Side-chain replacements in a nanobody modelled against bacterial glutaminyl-tRNA synthetase

A surface that mixes acidic side chains, exposed strand backbone and small hydrophobic patches asks a binder to pay for displacing water from polar groups while fitting closely against nonpolar ones. Here that surface belongs to a bacterial glutaminyl-tRNA synthetase, possibly a single domain of it, and the binder is a nanobody. All structures and outcomes are computed, so the verdicts reflect predictions and not measured affinities.

Target sequence: MRVVEASCGQCRLGLPGKDCDLAVRFDGRAYFVDGTSIDAHGDAHAKNGFCNAIRRAEVRGQVVGQRFVATHFRLLPDSTAAGH

Starting nanobody: QVQLVESGGGLVQAGGSLRLSCAASGFTSRRVYYAWYRQAPGKEREWVAAIRTRKGRIRYADSVKGRFTISRDNAKNTVYLQMNSLKPEDTAVYYCNVIQQVSGDYFKNYWGQGTQVTVSA

Structure prediction before any mutation:
């Protein structure tokens, strides 16, 4: 179980393509995520959504074929912004 | 308890077509993702295609885009991979990956035993 950066892979994490797909970044590398999707975690186009922000998530899984195959994914609150 | 049955592999000449099926059973399927991976001899397993959301959002690896089509039949808990314009480079064991959302935060990953696809020149 570890805390990683989570965001749109193509938009914010340097992965190839023209879509907005959920990805995680850790140890200096980004991976698209299997097991959950960008749509499962709120509106991607909201101010703090994955198209506009890099969030943090608690995750568990394995990298398979250059993708992160998740068994646990929990988007953490944007606590630095929660106060104001 | 969860069972994945892959079928549809075989030997085909370059330019030909095959349709793979993965029938999934033994889970209470509310939010289930399907993906296909493949592994050629001596190579790492690579992702091919996925249906990722309830709306059926679909993604393909660049190497197969335009040639392969993933689809699913939710009533049968079955995912298909229609493979057209096959090339010798597509030769691999194709694995079905099923990801079941058990709760908001937890997912179970299931892998099939694989089906062999061989594309002759």
């Amino acid at each position: 179980m570890r805390v990683v950066e989570a965001s749109c892979g193509q938009c914010r994490l340097g992965l190839p393509g023209k879509d907005c797909d959920l990805a995680v970044r850790f140890d200096g590398r980004a991976y698209f995520v299997d097991g959950t999707s960008i749509d499962a975690h709120g509106d991607a186009h909201a101010k703090n959504g994955f198209c506009n922000a890099i969030r943090r998530a608690e995750v568990r899984g394995q990298v398979v074929g250059q993708r992160f195959v998740a068994t646990h994914f929990r988007l953490l609150p944007d606590s630095t912004a929660a106060g104001h | 308890q969860v069972q994945l049955v892959e079928s549809g592999g075989g030997l085909v000449q370059a330019g030909g077509s095959l349709r793979l099926s993965c029938a999934a059973s033994g889970f209470t399927s509310r939010r289930v993702y399907y993906a296909w991976y493949r592994q050629a001899p001596g190579k790492e397993r690579e992702w091919v295609a996925a249906i990722r959301t309830r709306k059926g959002r679909i993604r393909y690896a660049d190497s197969v885009k335009g040639r392969f089509t993933i689809s699913r039949d939710n009533a049968k808990n079955t995912v298909y991979l229609q493979m057209n314009s096959l090339k010798p480079e597509d030769t691999a064991v194709y694995y079905c990956n099923v990801i079941q959302q058990v709760s908001g935060d937890y997912f179970k990953n299931y892998w099939g035993q694989g089906t062999q696809v061989t594309v002759s020149a």

Numbering is sequential along each chain and follows no antibody scheme. Replacements are always in the binder, and each trial is compared with the running best. At the start, the binder's CDR3 loop pairs with the target strand around T71 and F73, its CDR2 reaches target D19 and D21, and its framework rests on target V64 and R67.

Trial 1 makes R52H/D105H. In CDR2, R52 grazes target T36 and S37, while D105 in CDR3 pairs its backbone with target F73 and lies against R74. The combination is predicted to be advantageous and becomes the running best. H52 only brushes target G35, whereas H105 keeps the old contacts and adds hydrogen bonds involving target H72 and F73. These may help, although neither replacement is tested alone.

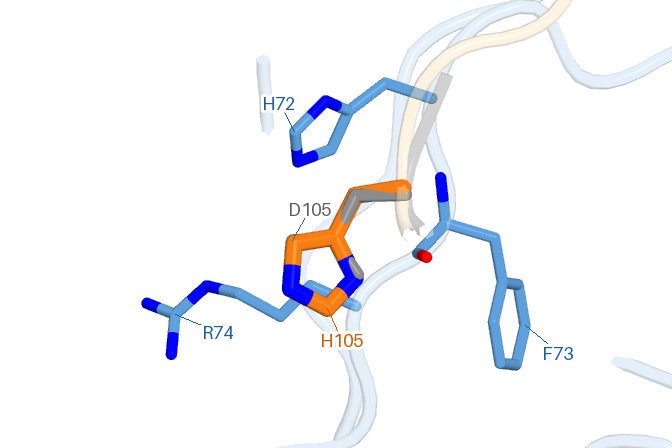
D105H beside target H72, F73 and R74, with the old side chain gray, the new one orange and target residues blue. Only one of the repeated predictions is pictured each time, with dashes for its possible hydrogen bonds; the discussion ignores those that don't recur across predictions.

In trial 2, Y33D/R59Y/H105M replaces a CDR1 tyrosine that hydrogen-bonds to target D34 and touches G35, a CDR2 arginine salt-bridged to target D19 and D21, and the new histidine. The set is computed to be strongly unfavorable and is dropped. No reliable binding mode emerges. Removing a positive charge and adding a negative one plausibly suits this acidic surface poorly.

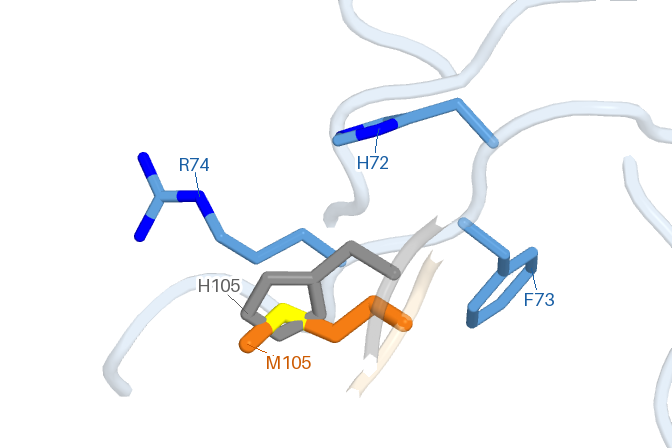
H105M near target H72, F73 and R74.

Trial 3, H105D/F107L, restores the aspartate and alters CDR3's F107, which contacts target G35, T36 and T71 through F73. The pair is predicted to be damaging and is not kept. Both backbone pairings survive, but L107 loses target T36, H72 and F73 while gaining A70, and the extra hydrogen bonds of H105 disappear. Either loss could contribute.

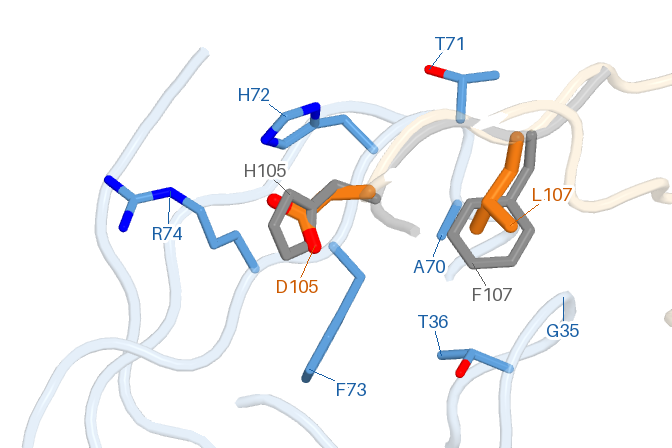
F107L and H105D with target G35, T36 and A70 through R74.

R30P/H105G, in trial 4, changes a CDR1 residue with no persistent target contact and the histidine lying along target H72 to R74. This is predicted to be tolerated, leaving the running best unchanged. G105 retains only the backbone bond to target F73, and binder R57 trades its bridge to target D21 for contact with D39. The histidine side chain appears dispensable in this combination.

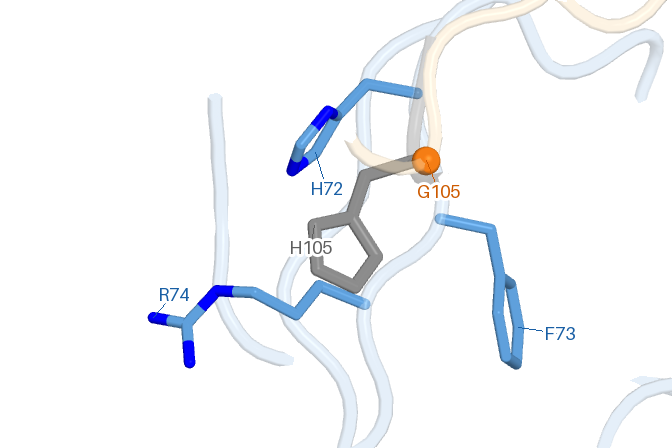
H105G alongside target H72, F73 and R74.

Trial 5 combines Y33D/H105D, replacing the residues that meet target D34 and G35 and target H72 to R74, respectively. The result is computed to be unfavorable, and neither is retained. D105 still pairs with target F73, but D33 has no lasting contact. Repulsion from target D34 is a possible cause, though the two effects cannot be separated.

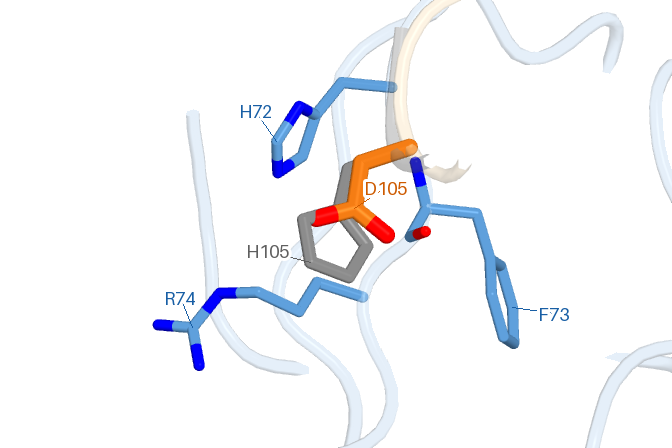
H105D next to target H72, F73 and R74.

Trial 6 introduces Y106S in CDR3, where the tyrosine only skims target R60 and T71. The replacement is predicted to be tolerated, without displacing the running best. Serine makes similarly faint contact with target T71 and H72, suggesting that this position needs no large side chain.

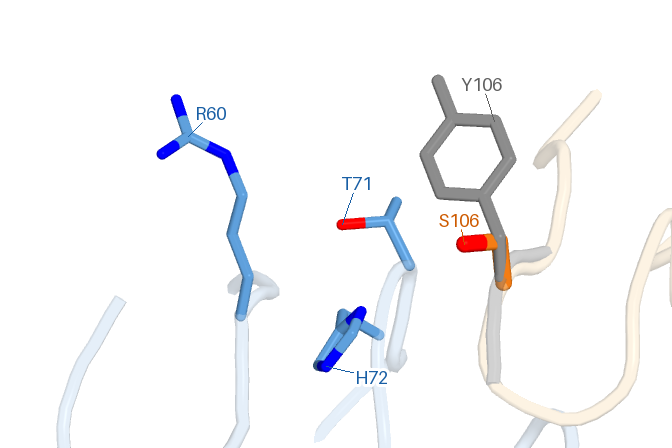
Y106S with target R60, T71 and H72.

In trial 7, I99T alters a CDR3 isoleucine resting on target D34, G35 and V69. The computed effect is neutral, and isoleucine stays. Threonine keeps only target G35, and binder H105 and F107 each lose a contact, so this packing seems to have some slack.

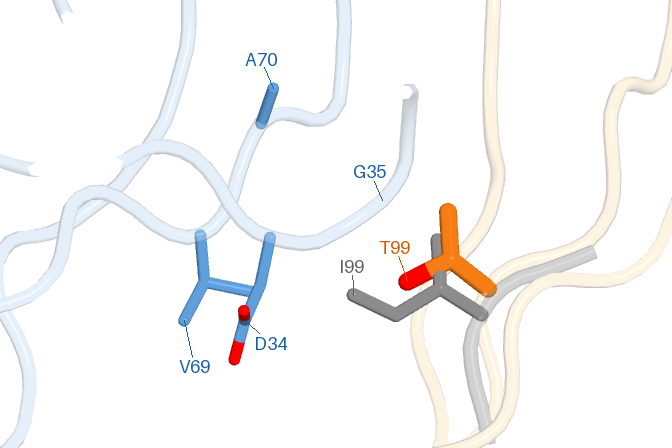
I99T among target D34, G35, V69 and A70.

Trial 8 makes R59G/H105E/F107G, affecting the salt bridges to target D19 and D21 and both residues paired with the target strand. The prediction is that these are severely damaging, and they are discarded. The model finds no dependable pose, perhaps because charge pairing and aromatic packing vanish together.

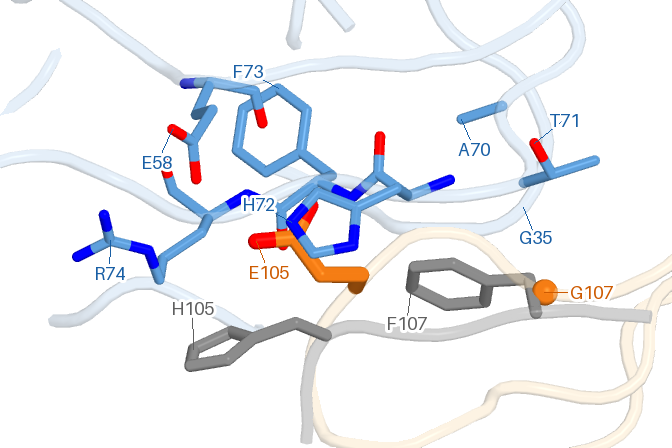
F107G and H105E, laid onto the earlier design's pose, with target G35, E58 and A70 through R74.

Y33K/R59S/F107V, in trial 9, replaces the tyrosine at target D34, the arginine at target D19 and D21, and the phenylalanine spanning target T36 and T71. This set is computed to be highly unfavorable and is rejected. Again no pose is convincing. Lysine could in principle pair with target D34, but any such benefit does not rescue the combination.

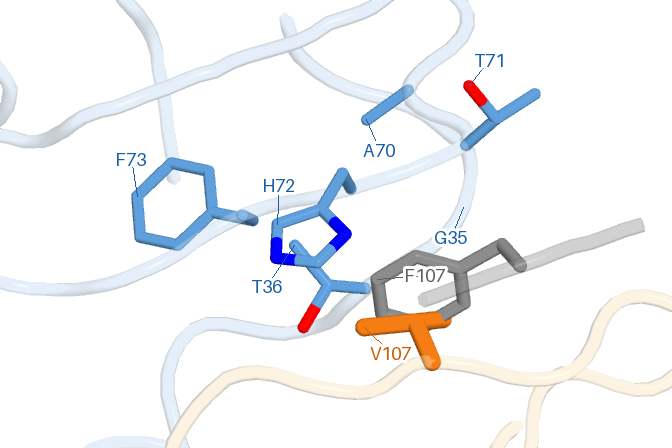
F107V near target G35, T36 and A70 through F73.

Trial 10 tests Y33E alone, at the tyrosine that contacts target D34 and G35. It is predicted to be damaging, so tyrosine remains. Glutamate merely grazes target G35. The likely costs are the lost ring and a negative charge near target D34.

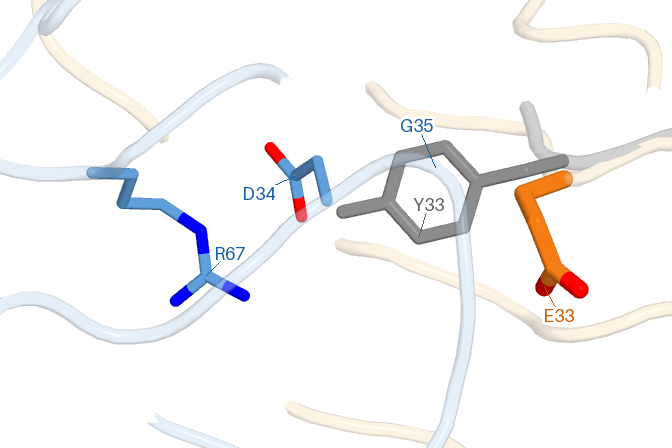
Y33E with target D34, G35 and R67.

Trial 11 makes Y106T at the residue lightly touching target R60 and T71. Threonine is predicted to be tolerated but is not adopted. Like serine, it brushes target T71 and H72, consistent with a peripheral position.

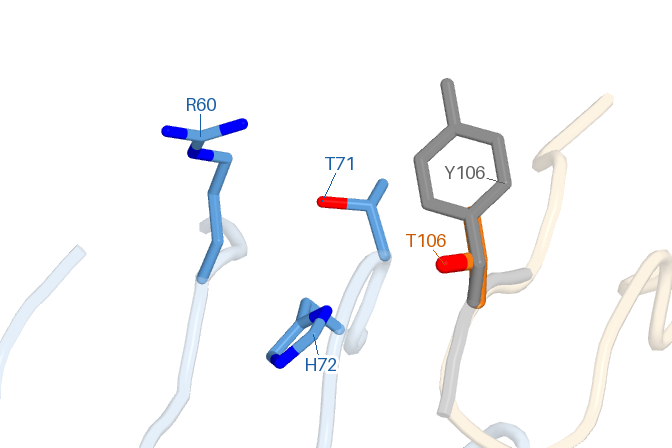
Y106T beside target R60, T71 and H72.

Trial 12 brings together Y33F/Y34M/N109P. Y33 hydrogen-bonds to target D34, its CDR1 neighbor Y34 has no regular target contact, and N109 in CDR3 just reaches target V69. The three are computed to be favorable and enter the running best. F33 lies against target D34 without the hydrogen bond, and P109 packs against target V69 and T71, while binder H105 loses its bond to target H72. Proline may supply nonpolar contact and stiffen the loop, but its share is not isolated.

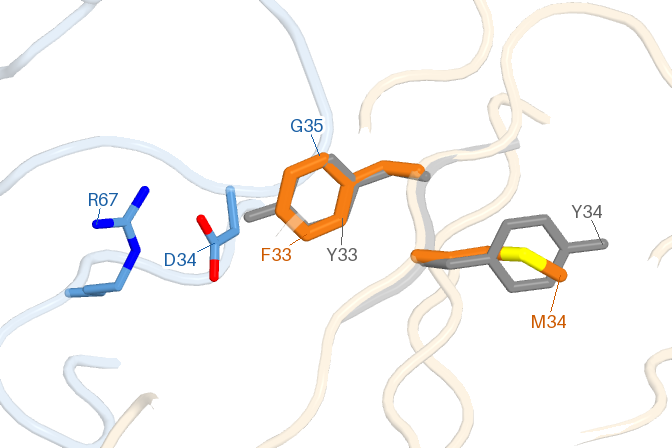
Y33F and Y34M near target D34, G35 and R67.

In trial 13, Y106F removes the hydroxyl from a ring that now rests on target H72. The replacement is predicted to be advantageous and is carried forward. F106 makes only marginal contact with target T71, so the contacts do not explain the gain.

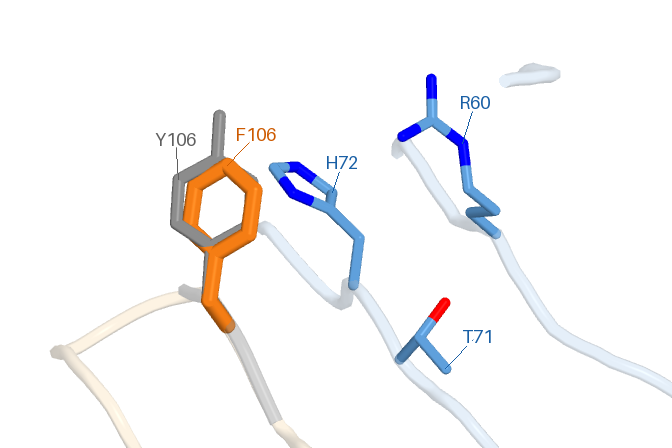
Y106F with target R60, T71 and H72.

Trial 14, F33V, replaces the ring lying on target D34. Valine is computed to be unfavorable and is set aside. It scarcely reaches target D34 and G35, and probably cannot cover them as a flat ring does.

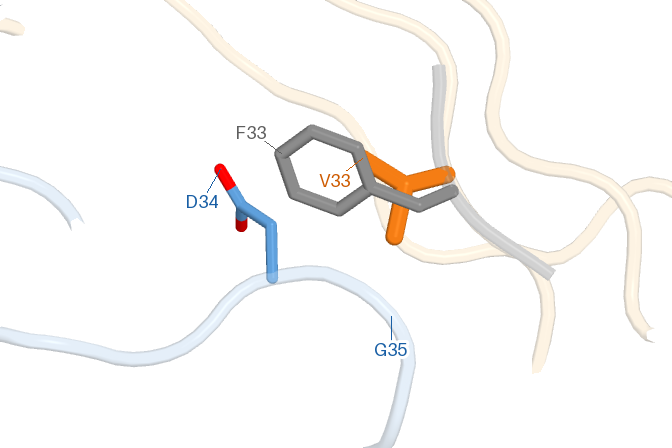
F33V next to target D34 and G35.

Trial 15 places F33I at the same contact with target D34. This is predicted to be severely damaging, and phenylalanine stays. Isoleucine does pack against target D34 and G35, but binder K55 and R57 lose their contacts with target D39. Its branched shape may disturb the seating of CDR2, and hydrophobicity alone appears insufficient here.

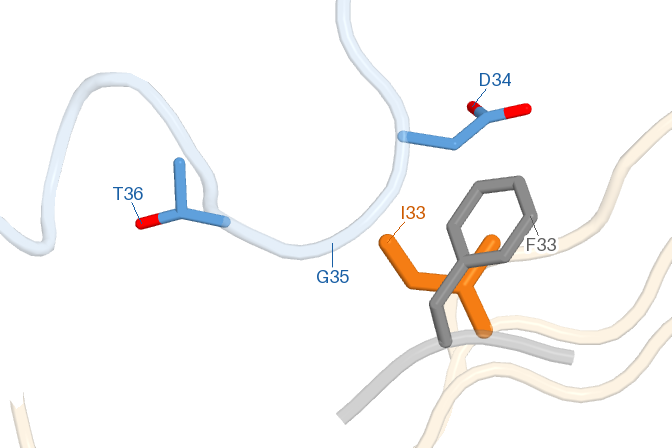
F33I with target D34, G35 and T36.

Trial 16 makes R54K/R57K/P109Y. Both CDR2 arginines form salt bridges with target D39, R54 also bonds to its backbone and touches target A40, and P109 covers target V69 and T71. The outcome is computed to be strongly unfavorable, and the set is dropped. Y109 keeps the proline's partners, but K54 disengages and K57 turns to target D21. Lysine preserves charge but lacks arginine's broad hydrogen-bonding group, which may explain the loss, although the tyrosine could also contribute.

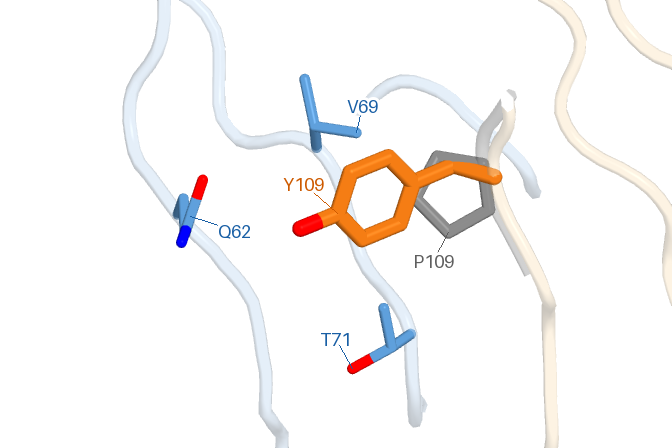
P109Y near target Q62, V69 and T71.

In trial 17, N97E alters a CDR3 asparagine in faint contact with target D34. It is predicted to be advantageous and joins the running best. E97 packs against target D34 despite their like charges, and contact with target G35 passes from binder F107 to F33. These contacts offer no clear explanation for the gain.

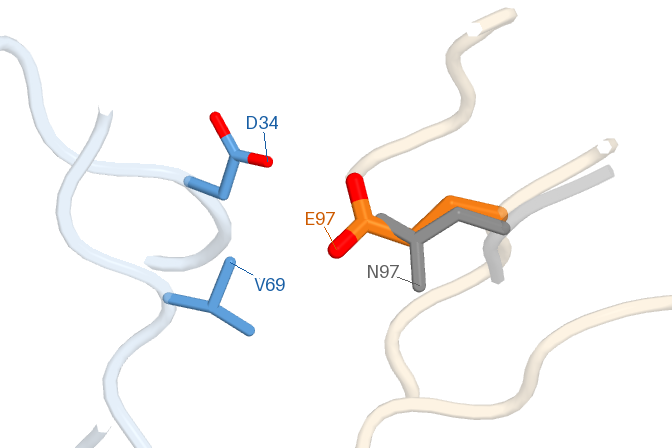
N97E beside target D34 and V69.

The best design overall carries Y33F/Y34M/R52H/N97E/D105H/Y106F/N109P. It is predicted to be far better than the starting nanobody, and its interface is modelled with confidence.

Final nanobody: QVQLVESGGGLVQAGGSLRLSCAASGFTSRRVFMAWYRQAPGKEREWVAAIHTRKGRIRYADSVKGRFTISRDNAKNTVYLQMNSLKPEDTAVYYCEVIQQVSGHFFKPYWGQGTQVTVSA

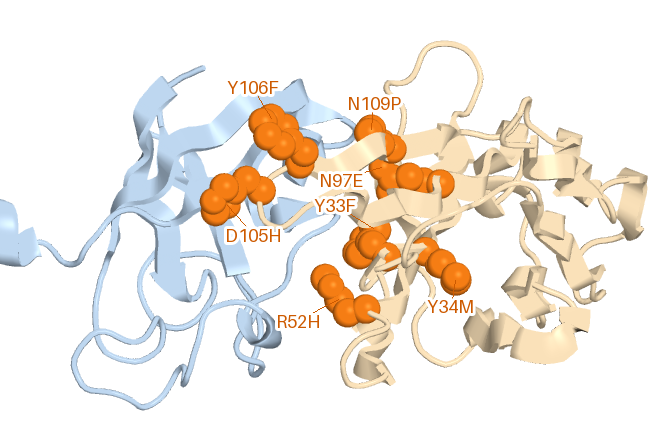
The whole final complex, with the target pale blue, the binder pale orange and side chains that differ from the start as orange spheres.

Against this target, the predictions favor an aromatic ring at binder position 33 over target D34 and G35, and arginines at binder positions 54, 57 and 59 facing target D39, D19 and D21. They also favor CDR3 backbone pairing with target F73 and T71 through binder H105 and F107, with P109 on target V69 and T71. Support for the arginines, H105, F107 and P109 comes only from combined replacements. Binder framework residues Y37, W47 and W111 contact target D34, R67 and V64, respectively, but are untested.

Binder position 99 accepts threonine, and position 106 accepts small polar residues while doing best with phenylalanine. The predictions argue against acidic or branched aliphatic residues at binder position 33 and, less directly, against shrinking F107 or replacing those arginines. They do not rule out all acidic residues, since binder E97 is favored even beside target D34.